# A nanobody against a helical face of a mycobacterial terminase

A tyrosine at the end of an acidic helix is the landmark of this site on the terminase from a Mycobacterium species. Beside its ring lies a low patch of alanines bordered by glutamates, so a binder meets nonpolar surface and negative charge close together. Every structure and binding effect described here is a computational prediction, not a measurement.

Target sequence: MTSVAREIFDRHAKRISAEGRWGAVDHDMLAAYAEACEIYLACKEAVDEYGVLIPGRTTSSERVKNPALVPLNQAREAMRRLALTVPLVDHKAAGERADWDRFLEEIS

Starting nanobody (VHH, 116 residues): QVQLQESGGGLVQPGGSLRLSCAASGDIFDFRKMGWYRQSPGKQRELVATIFYEVYTLHVYSVKGRFTISRENAKNAWYLQMNSLKPEDTGVYYCHAKGRNGGESWGQGTQVTVSS

Computed backbone of the complex, before any changes:
Amino acid sequence: MTSVAREIFDRHAKRISAEGRWGAVDHDMLAAYAEACEIYLACKEAVDEYGVLIPGRTTSSERVKNPALVPLNQAREAMRRLALTVPLVDHKAAGERADWDRFLEEIS
Amino acid sequence: QVQLQESGGGLVQPGGSLRLSCAASGDIFDFRKMGWYRQSPGKQRELVATIFYEVYTLHVYSVKGRFTISRENAKNAWYLQMNSLKPEDTGVYYCHAKGRNGGESWGQGTQVTVSS
């Protein structure tokens, strides 16, 4: 695991542990999530720096799609899927709070 | 302040090889971007290849398959291996780094000349 991915992993591990859920989440999927986050950040930097089109093979006037766009989208989708799989948040507690809040607003 | 120093440039015949090195005075673990750019006479400086973080490498298509960027953390350095050199690869090659804190550094440049 790279230094950035480790930082991301450790941040979430500390939060999940403070929530008392460390033994109930998938640690290997959290590592995969952290790695996907670094890939996302790297590819986003490449697109932000060079745009969606970069010089092609033959001349500087030829423009082709930035190759970072594909792994950027793949990492974004992996992050979304892995966040649910770990899970990063306690969906049961969050869902119950939102349901009660909505219900209370409706009857007030 | 991070200082960058290029080496390895020179004169080479078409089809030849060179390896450029960039030595950094700081720890390259803290860089989110480490790259090589080149400038031909009368043209703007252009991207050649960049490593983003430790996980993504971008080469422009004109050099893909011929040039390879790499990093060596233990030596605080990154490299550009240039194979199958062509006259159009002639120019001054600059190393560039961007830290996670947003700071940027450029090397002074090293001349690469590919002539028949």
């Amino acid at each position: 695991m790279t230094s950035v991915a480790r930082e991301i992993f450790d941040r979430h591990a500390k939060r999940i542990s403070a929530e008392g859920r460390w033994g109930a989440v998938d640690h290997d999927m959290l590592a995969a999530y952290a790695e996907a986050c670094e890939i996302y950040l790297a590819c986003k930097e490449a697109v932000d720096e060079y745009g969606v089109l970069i010089p092609g093979r033959t001349t500087s006037s030829e423009r082709v799609k930035n190759p970072a766009l594909v792994p950027l989208n793949q990492a974004r989708e992996a992050m979304r899927r892995l966040a649910l799989t770990v899970p990063l948040v306690d969906h049961k507690a969050a869902g119950e709070r939102a349901d009660w809040d909505r219900f209370l607003e409706e009857i007030s | 302040q991070v200082q960058l120093q290029e080496s390895g440039g020179g004169l080479v015949q078409p089809g030849g090889s060179l390896r450029l090195s960039c030595a950094a005075s700081g720890d390259i673990f803290d860089f989110r971007k480490m790259g090589w750019y080149r400038q031909s006479p009368g043209k703007q400086r252009e991207l050649v290849a960049t490593i983003f973080y430790e996980v993504y490498t971008l080469h422009v298509y004109s050099v893909k398959g011929r040039f390879t960027i790499s990093r060596e953390n233990a030596k605080n350095a990154w490299y550009l291996q240039m194979n199958s050199l062509k006259p159009e690869d002639t120019g001054v090659y600059y190393c560039h780094a961007k830290g996670r804190n947003g700071g940027e550094s450029w090397g002074q440049g090293t001349q690469v000349t590919v002539s028949s």

Residues are numbered sequentially along each chain, without an antibody numbering scheme. In the starting design, binder Lys33, Tyr37 and Thr50 hydrogen-bond to the landmark, target Tyr50. The binder's CDR2 loop covers the helix around target Ala42 and Ala46, while basic residues of CDR1 and CDR3 pair with target Glu7, Glu45 and Glu49. Each design below makes one substitution in the best design so far.

## The helix face and its acidic edge

Binder Phe52 to Ile, in CDR2, is predicted to be strongly unfavorable for binding. The phenylalanine lies across target Ala42, Glu45, Ala46 and Tyr50, whereas the isoleucine variant cannot be placed reliably on the target. A shorter, branched side chain probably cannot cover the surface that the flat ring does. The starting design stands.

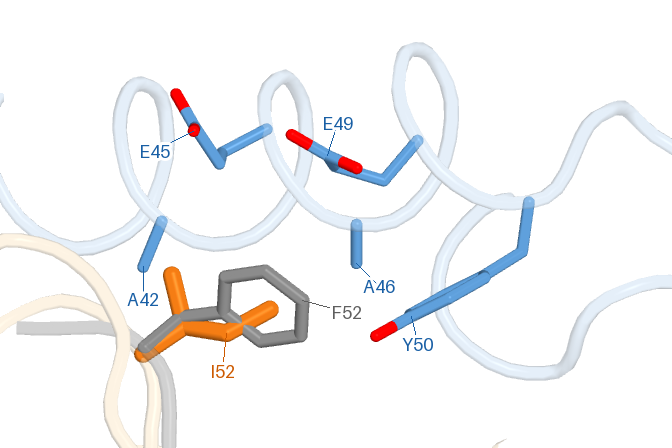
Binder Phe52 (gray) to Ile (orange), laid onto the earlier design's pose, with target Ala42, Glu45, Ala46, Glu49 and Tyr50 in blue. These views use one predicted model apiece and draw its polar contacts as dashes; the text follows the consensus of the predictions, so the two can differ.

Binder Lys33 to Ile, in CDR1, is predicted to enhance affinity relative to the starting design. The lysine forms a salt bridge with target Glu49 and a hydrogen bond to target Tyr50. Isoleucine only grazes target Glu45 and Glu49, and binder Lys98 also loses its salt bridge to Glu45. These losses do not explain the gain, though a nonpolar side chain may be cheaper to withdraw from water than a charged one. Ile33 is carried forward.

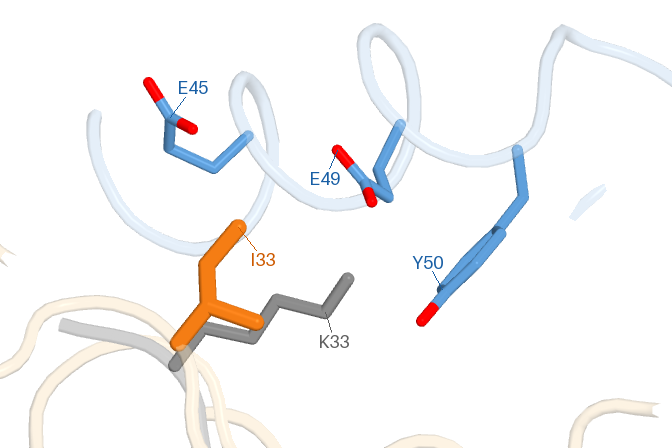
Binder Lys33 to Ile, with target Glu45, Glu49 and Tyr50.

After binder Phe52 to Leu, modelled binding is sharply reduced. Leucine still meets target Glu45 and Ala46 but no longer reaches Ala42 or Tyr50. Binder Tyr56 picks up contacts with target Glu38 and Ile39, while binder Glu54 loses contacts with target Thr2 and the Ser3 backbone. This suggests that the loop settles differently without the ring, and Phe52 stays.

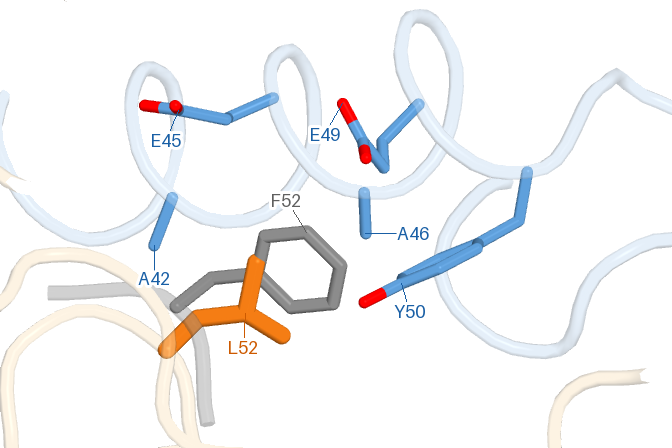
Binder Phe52 to Leu, with target Ala42, Glu45, Ala46, Glu49 and Tyr50.

When binder Arg32 to Lys is introduced in CDR1, the predicted complex is tighter. Both side chains rest against target Glu45 and form a salt bridge with it. The new contacts arise nearby, where binder Phe29 meets target Ser3 and binder Ile33 settles against target Glu49. The more compact charged group may let CDR1 sit closer while keeping the ion pair. Lys32 joins Ile33 in the best design so far.

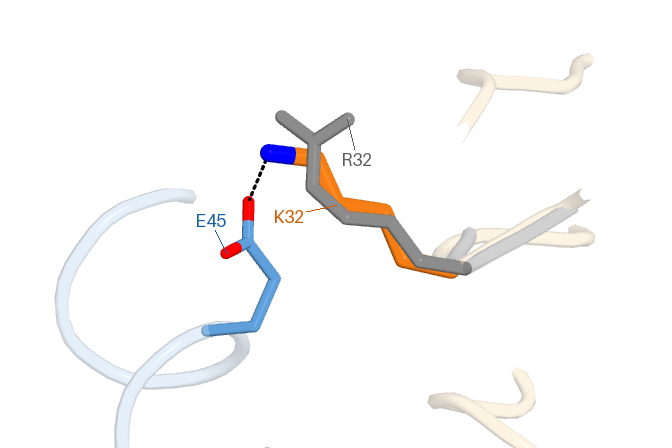
Binder Arg32 to Lys, beside target Glu45.

## CDR2 and the surroundings of target Tyr50

Within this updated binder, Phe52 to Leu greatly decreases computed affinity. Leucine again gives up target Ala42 and Tyr50, and binder Tyr56 again gains contacts with target Glu38 and Ile39. Binder Tyr53 also loses its contact with target Glu38. The change in CDR1 apparently does nothing to compensate for the missing ring, and the substitution is dropped.

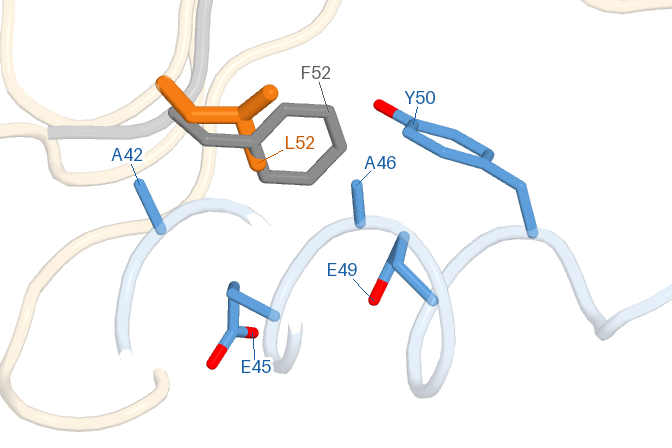
Binder Phe52 to Leu, near target Ala42, Glu45, Ala46 and Tyr50.

Binder Phe52 to Ile, now alongside Lys32 and Ile33, has an unfavorable predicted effect on binding. This time the variant can be placed, and isoleucine touches target Ala42, Glu45 and Ala46 but misses Tyr50. Binder Tyr37 loses its hydrogen bond to that tyrosine too. Since neither leucine nor isoleucine reaches target Tyr50, phenylalanine's advantage may lie in spanning from the alanines to the aromatic ring. Phe52 is retained.

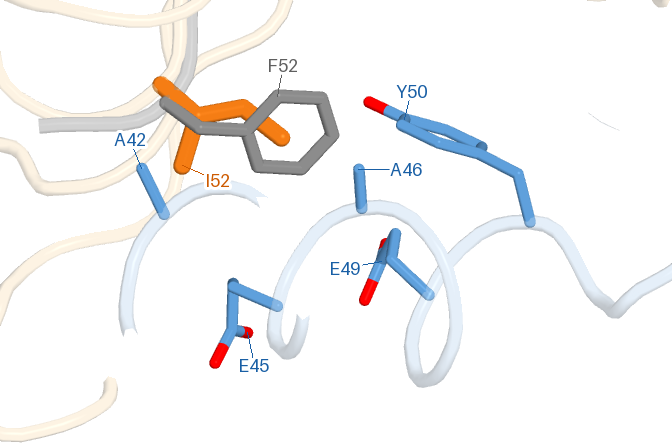
Binder Phe52 to Ile, with target Ala42, Glu45, Ala46, Glu49 and Tyr50.

Binding after binder Leu58 to Val, further along CDR2, is predicted to be much reduced. In the best design so far, the leucine rests on target Pro67. Valine contacts target Tyr50 instead, and that tyrosine loses its hydrogen bond with binder Tyr37 and its packing with binder Thr50. Valine is plausibly too short to reach the proline, and its branching near the backbone may disturb its neighbors. Leu58 stays.

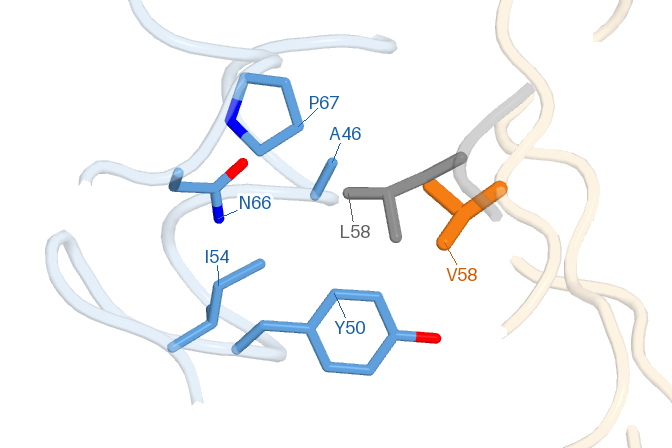
Binder Leu58 to Val, with target Ala46, Tyr50, Ile54, Asn66 and Pro67.

With binder Glu54 to Phe in CDR2, the modelled complex is weaker. The glutamate touches target Thr2 and hydrogen-bonds to the side chain and backbone of target Ser3, while its own backbone bonds to target Glu38. Phenylalanine removes a negative charge close to Glu38 but finds no lasting contact of its own. The polar bonds seem to be worth more than relief from that repulsion, and Glu54 is kept.

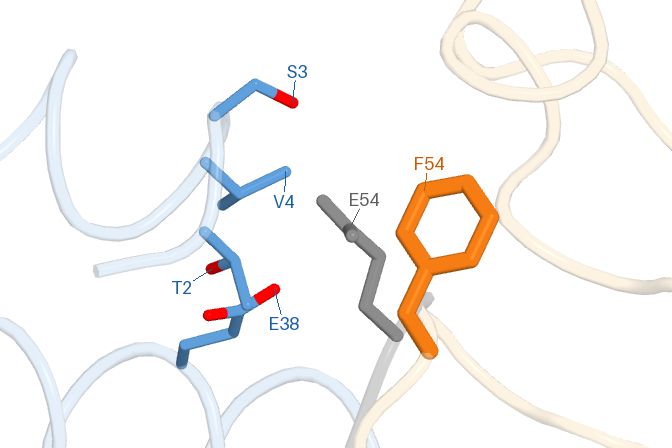
Binder Glu54 to Phe, with target Thr2, Ser3, Val4 and Glu38.

In the binder's CDR2, Tyr56 to Pro greatly decreases predicted affinity. The tyrosine sits against target Cys43, Ala46 and Ala68 and hydrogen-bonds to the Ala68 backbone, linking two helical segments. With proline, no dependable arrangement of the complex emerges. Proline lacks the reach of the aromatic side chain and also constrains the backbone, and either could be responsible. The design is set aside.

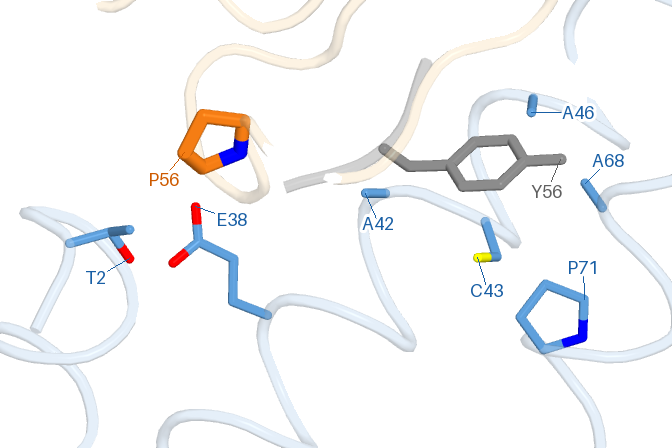
Binder Tyr56 to Pro, laid onto the earlier design's pose, with target residues including Cys43, Ala46, Ala68 and Pro71.

Binder Thr50 to Ser, at the start of CDR2, is computed to be roughly neutral for binding. Serine keeps both the hydrogen bond and the packing against target Tyr50, so the threonine methyl group appears dispensable. Binder Glu104 comes close to the like-charged target Glu49, with no evident net cost. The best design so far keeps Thr50.

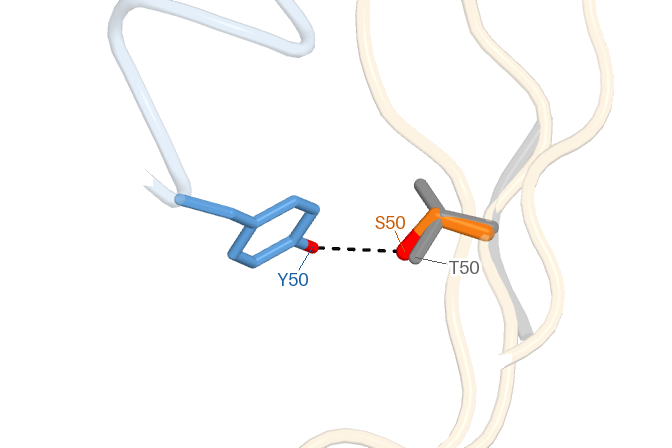
Binder Thr50 to Ser, beside target Tyr50.

Binder Tyr56 to Arg, compared with the best design so far, is predicted to reduce affinity severely. The variant has no trustworthy placement, so nothing shows what would replace the ring against target Cys43, Ala46 and Ala68. Arginine is long enough, but its charged tip probably suits this largely nonpolar recess poorly, despite the acidic surface nearby. Tyr56 remains.

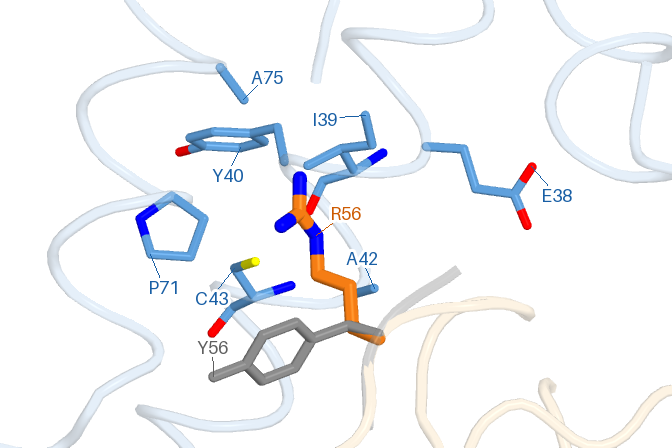
Binder Tyr56 to Arg, laid onto the earlier design's pose, with target residues including Glu38, Ile39, Ala42, Cys43 and Pro71.

## The CDR1 and CDR3 flanks

Following binder Phe29 to Leu, in CDR1, predicted binding is improved. The phenylalanine lies against target Ser3, which leucine only brushes, and no other contact changes. The contacts do not account for the gain, although a smaller hydrophobic residue might fit the binder's own loop better. Leu29 is carried forward with Lys32 and Ile33.

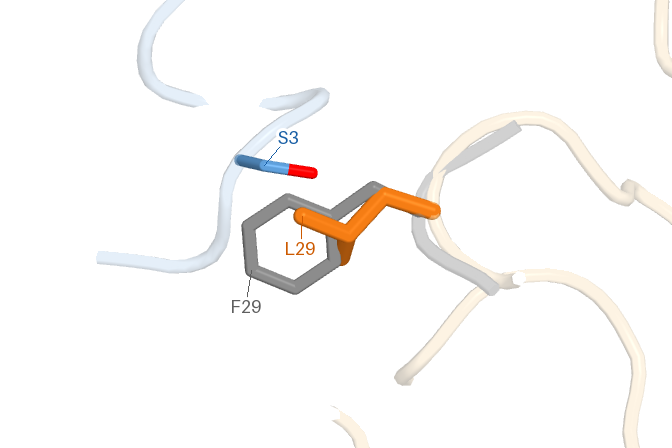
Binder Phe29 to Leu, beside target Ser3.

When binder Lys98 to Tyr is introduced in CDR3, the complex is expected to be far weaker. The lysine forms a salt bridge with target Glu49, and the tyrosine variant yields no reliable binding geometry. With isoleucine at binder position 33, Lys98 is that glutamate's remaining charged partner. Losing the pairing is a likely cause, though the bulk of the ring may contribute. Lys98 stays.

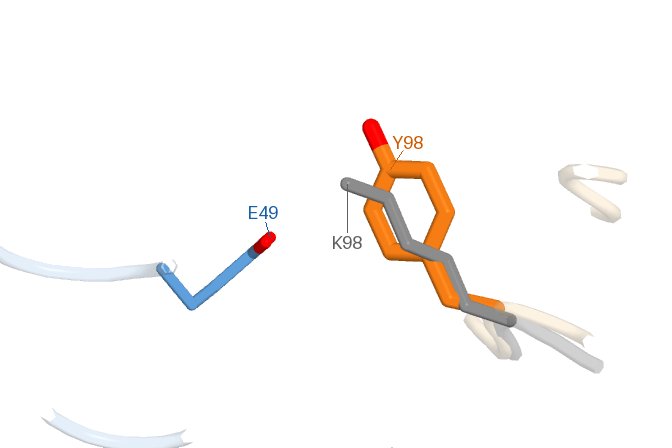
Binder Lys98 to Tyr, laid onto the earlier design's pose, beside target Glu49.

## The aromatic side chains of CDR2

Within the binder that now carries Leu29, Phe52 to Leu again causes a large decrease in computed affinity. Leucine holds target Glu45 and Ala46 but loses Ala42 and Tyr50. Binder Tyr56 gains contacts with target Glu38 and Ile39, while binder Tyr37, Tyr53 and Glu54 each give up an interaction. The pattern recurs across the CDR1 variants, which points to a local need for the ring. Phe52 is kept.

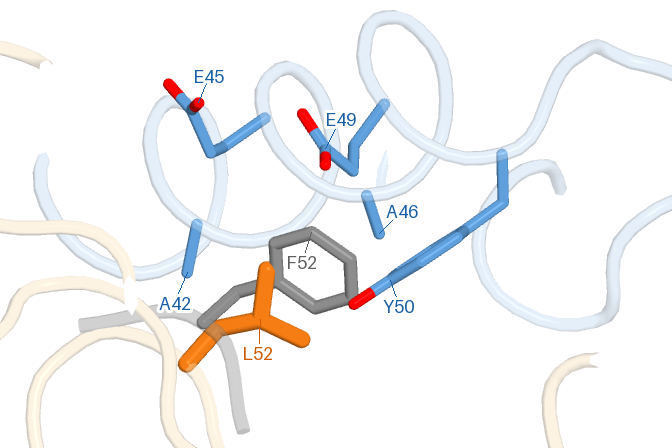
Binder Phe52 to Leu, among target Ala42, Glu45, Ala46, Glu49 and Tyr50.

Binder Tyr56 to Leu is predicted to be unfavorable for binding. Leucine touches target Ala42 and Cys43, but the tyrosine's contacts with target Ala46 and Ala68 disappear, including the backbone hydrogen bond. Binder Tyr61, in the framework, also comes away from target Ile54. Nonpolar character alone seems insufficient when the side chain cannot reach across to Ala68. The substitution is not adopted.

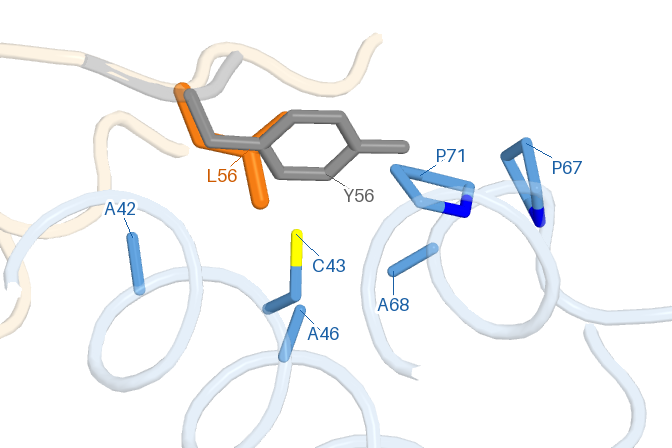
Binder Tyr56 to Leu, with target Ala42, Cys43, Ala46, Pro67, Ala68 and Pro71.

Binder Tyr53 to Phe is predicted to reduce affinity far below that of the best design so far. The tyrosine nestles among target Val4, Glu38, Leu41 and Ala42, yet removing just its hydroxyl leaves the binder without a credible placement. No hydrogen bond from that hydroxyl to the target is seen, so the contacts leave this large effect unexplained. Tyr53 is retained.

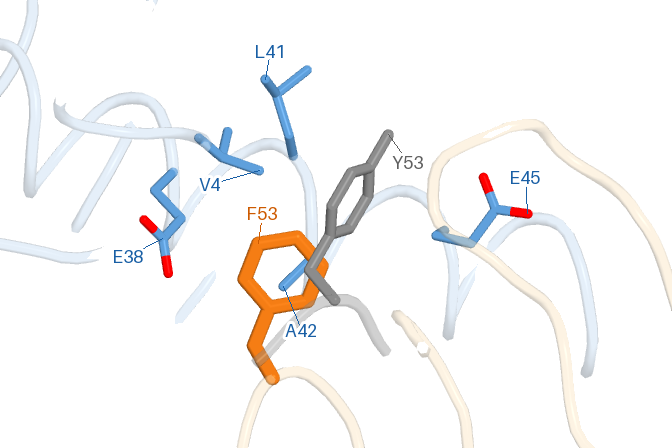
Binder Tyr53 to Phe, with target Val4, Glu38, Leu41, Ala42 and Glu45.

After binder Tyr56 to Phe, modelled binding is essentially unchanged. Phenylalanine loses the hydrogen bond to the target Ala68 backbone but keeps the packing against target Cys43, Ala46 and Ala68. Taken with proline, arginine and leucine at this position, this suggests that the aromatic ring supplies most of the benefit. The same loss of a hydroxyl thus has very different predicted effects at binder positions 53 and 56. With no clear gain, Tyr56 stays.

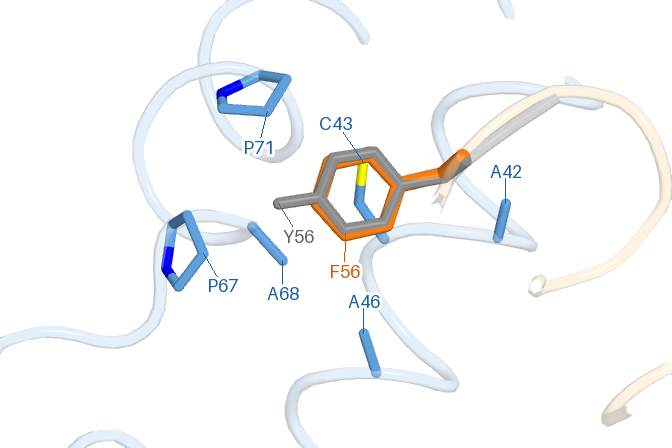
Binder Tyr56 to Phe, with target Ala42, Cys43, Ala46, Pro67, Ala68 and Pro71.

## The outer side of CDR1 and the patch at target Pro67

With binder Asp30 to Ser in CDR1, the predicted complex is about as tight as before. Neither residue makes a persistent contact with the target. Removing a negative charge might seem useful against an acidic site, but this one is probably too distant to matter. Asp30 remains.

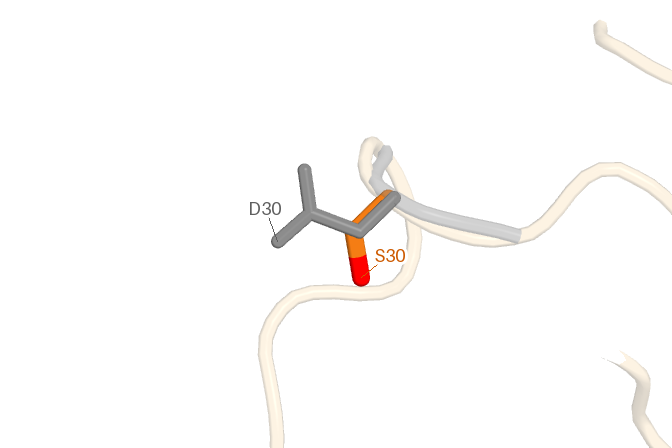
Binder Asp30 to Ser, with no target residue close enough to be drawn.

In the binder's CDR2, Leu58 to Gln does not appreciably alter predicted affinity. Glutamine keeps the contact with target Pro67 and adds a hydrogen bond to target Asn66, while binder Tyr37 loses its bond to target Tyr50. Set beside valine, this suggests that reaching the proline matters more than being strictly nonpolar. It also cautions against blaming the earlier setbacks on the Tyr37 bond alone. Leu58 is kept.

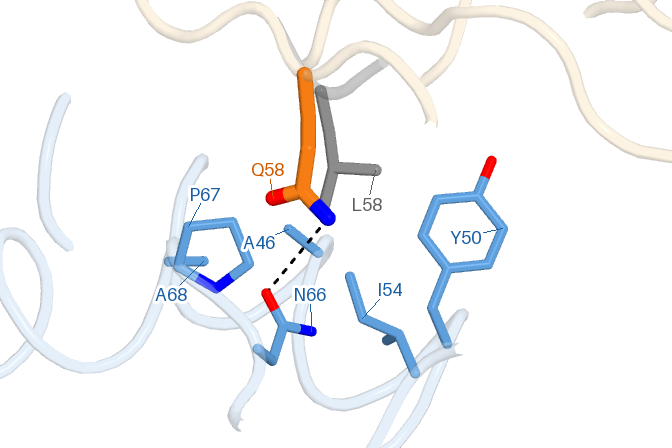
Binder Leu58 to Gln, with target Ala46, Tyr50, Ile54, Asn66, Pro67 and Ala68.

## The whole interface

The best design overall carries Phe29 to Leu, Arg32 to Lys and Lys33 to Ile, all in CDR1. It is predicted to bind far better than the starting nanobody, and its interface is modelled with confidence.

Final sequence: QVQLQESGGGLVQPGGSLRLSCAASGDILDFKIMGWYRQSPGKQRELVATIFYEVYTLHVYSVKGRFTISRENAKNAWYLQMNSLKPEDTGVYYCHAKGRNGGESWGQGTQVTVSS

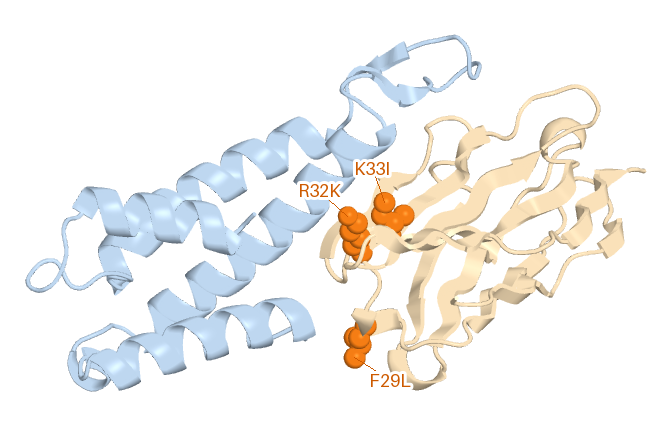
The whole final complex, with the target in pale blue, the binder in pale orange and the side chains that differ from the start as orange spheres.

The predictions favor an aromatic CDR2 laid over the target's alanine-rich helix face. Binder position 52 does best with phenylalanine, spanning target Ala42 to Tyr50, and position 53 with tyrosine, hydroxyl included. Binder position 56 accepts tyrosine or phenylalanine, either of which reaches target Cys43, Ala46 and Ala68. Around this core, the favored binder has a small hydroxyl side chain at position 50 for target Tyr50, a glutamate at 54 for target Ser3, and leucine or glutamine at 58 for target Pro67.

Along the acidic edge, the predictions favor selectively placed positive charge: binder Lys32 against target Glu45 and binder Lys98 against target Glu49, with isoleucine at 33 and leucine at the peripheral position 29. Binder Tyr37, Leu47, Val55, Tyr61 and Arg100 also contact the target, but their preferences are untested. The substitutions to avoid, on these predictions, are those that replace the rings at binder positions 52 or 56 with nonaromatic side chains, strip the hydroxyl from Tyr53, shorten Leu58 to valine, or put an aromatic ring in place of Glu54 or Lys98.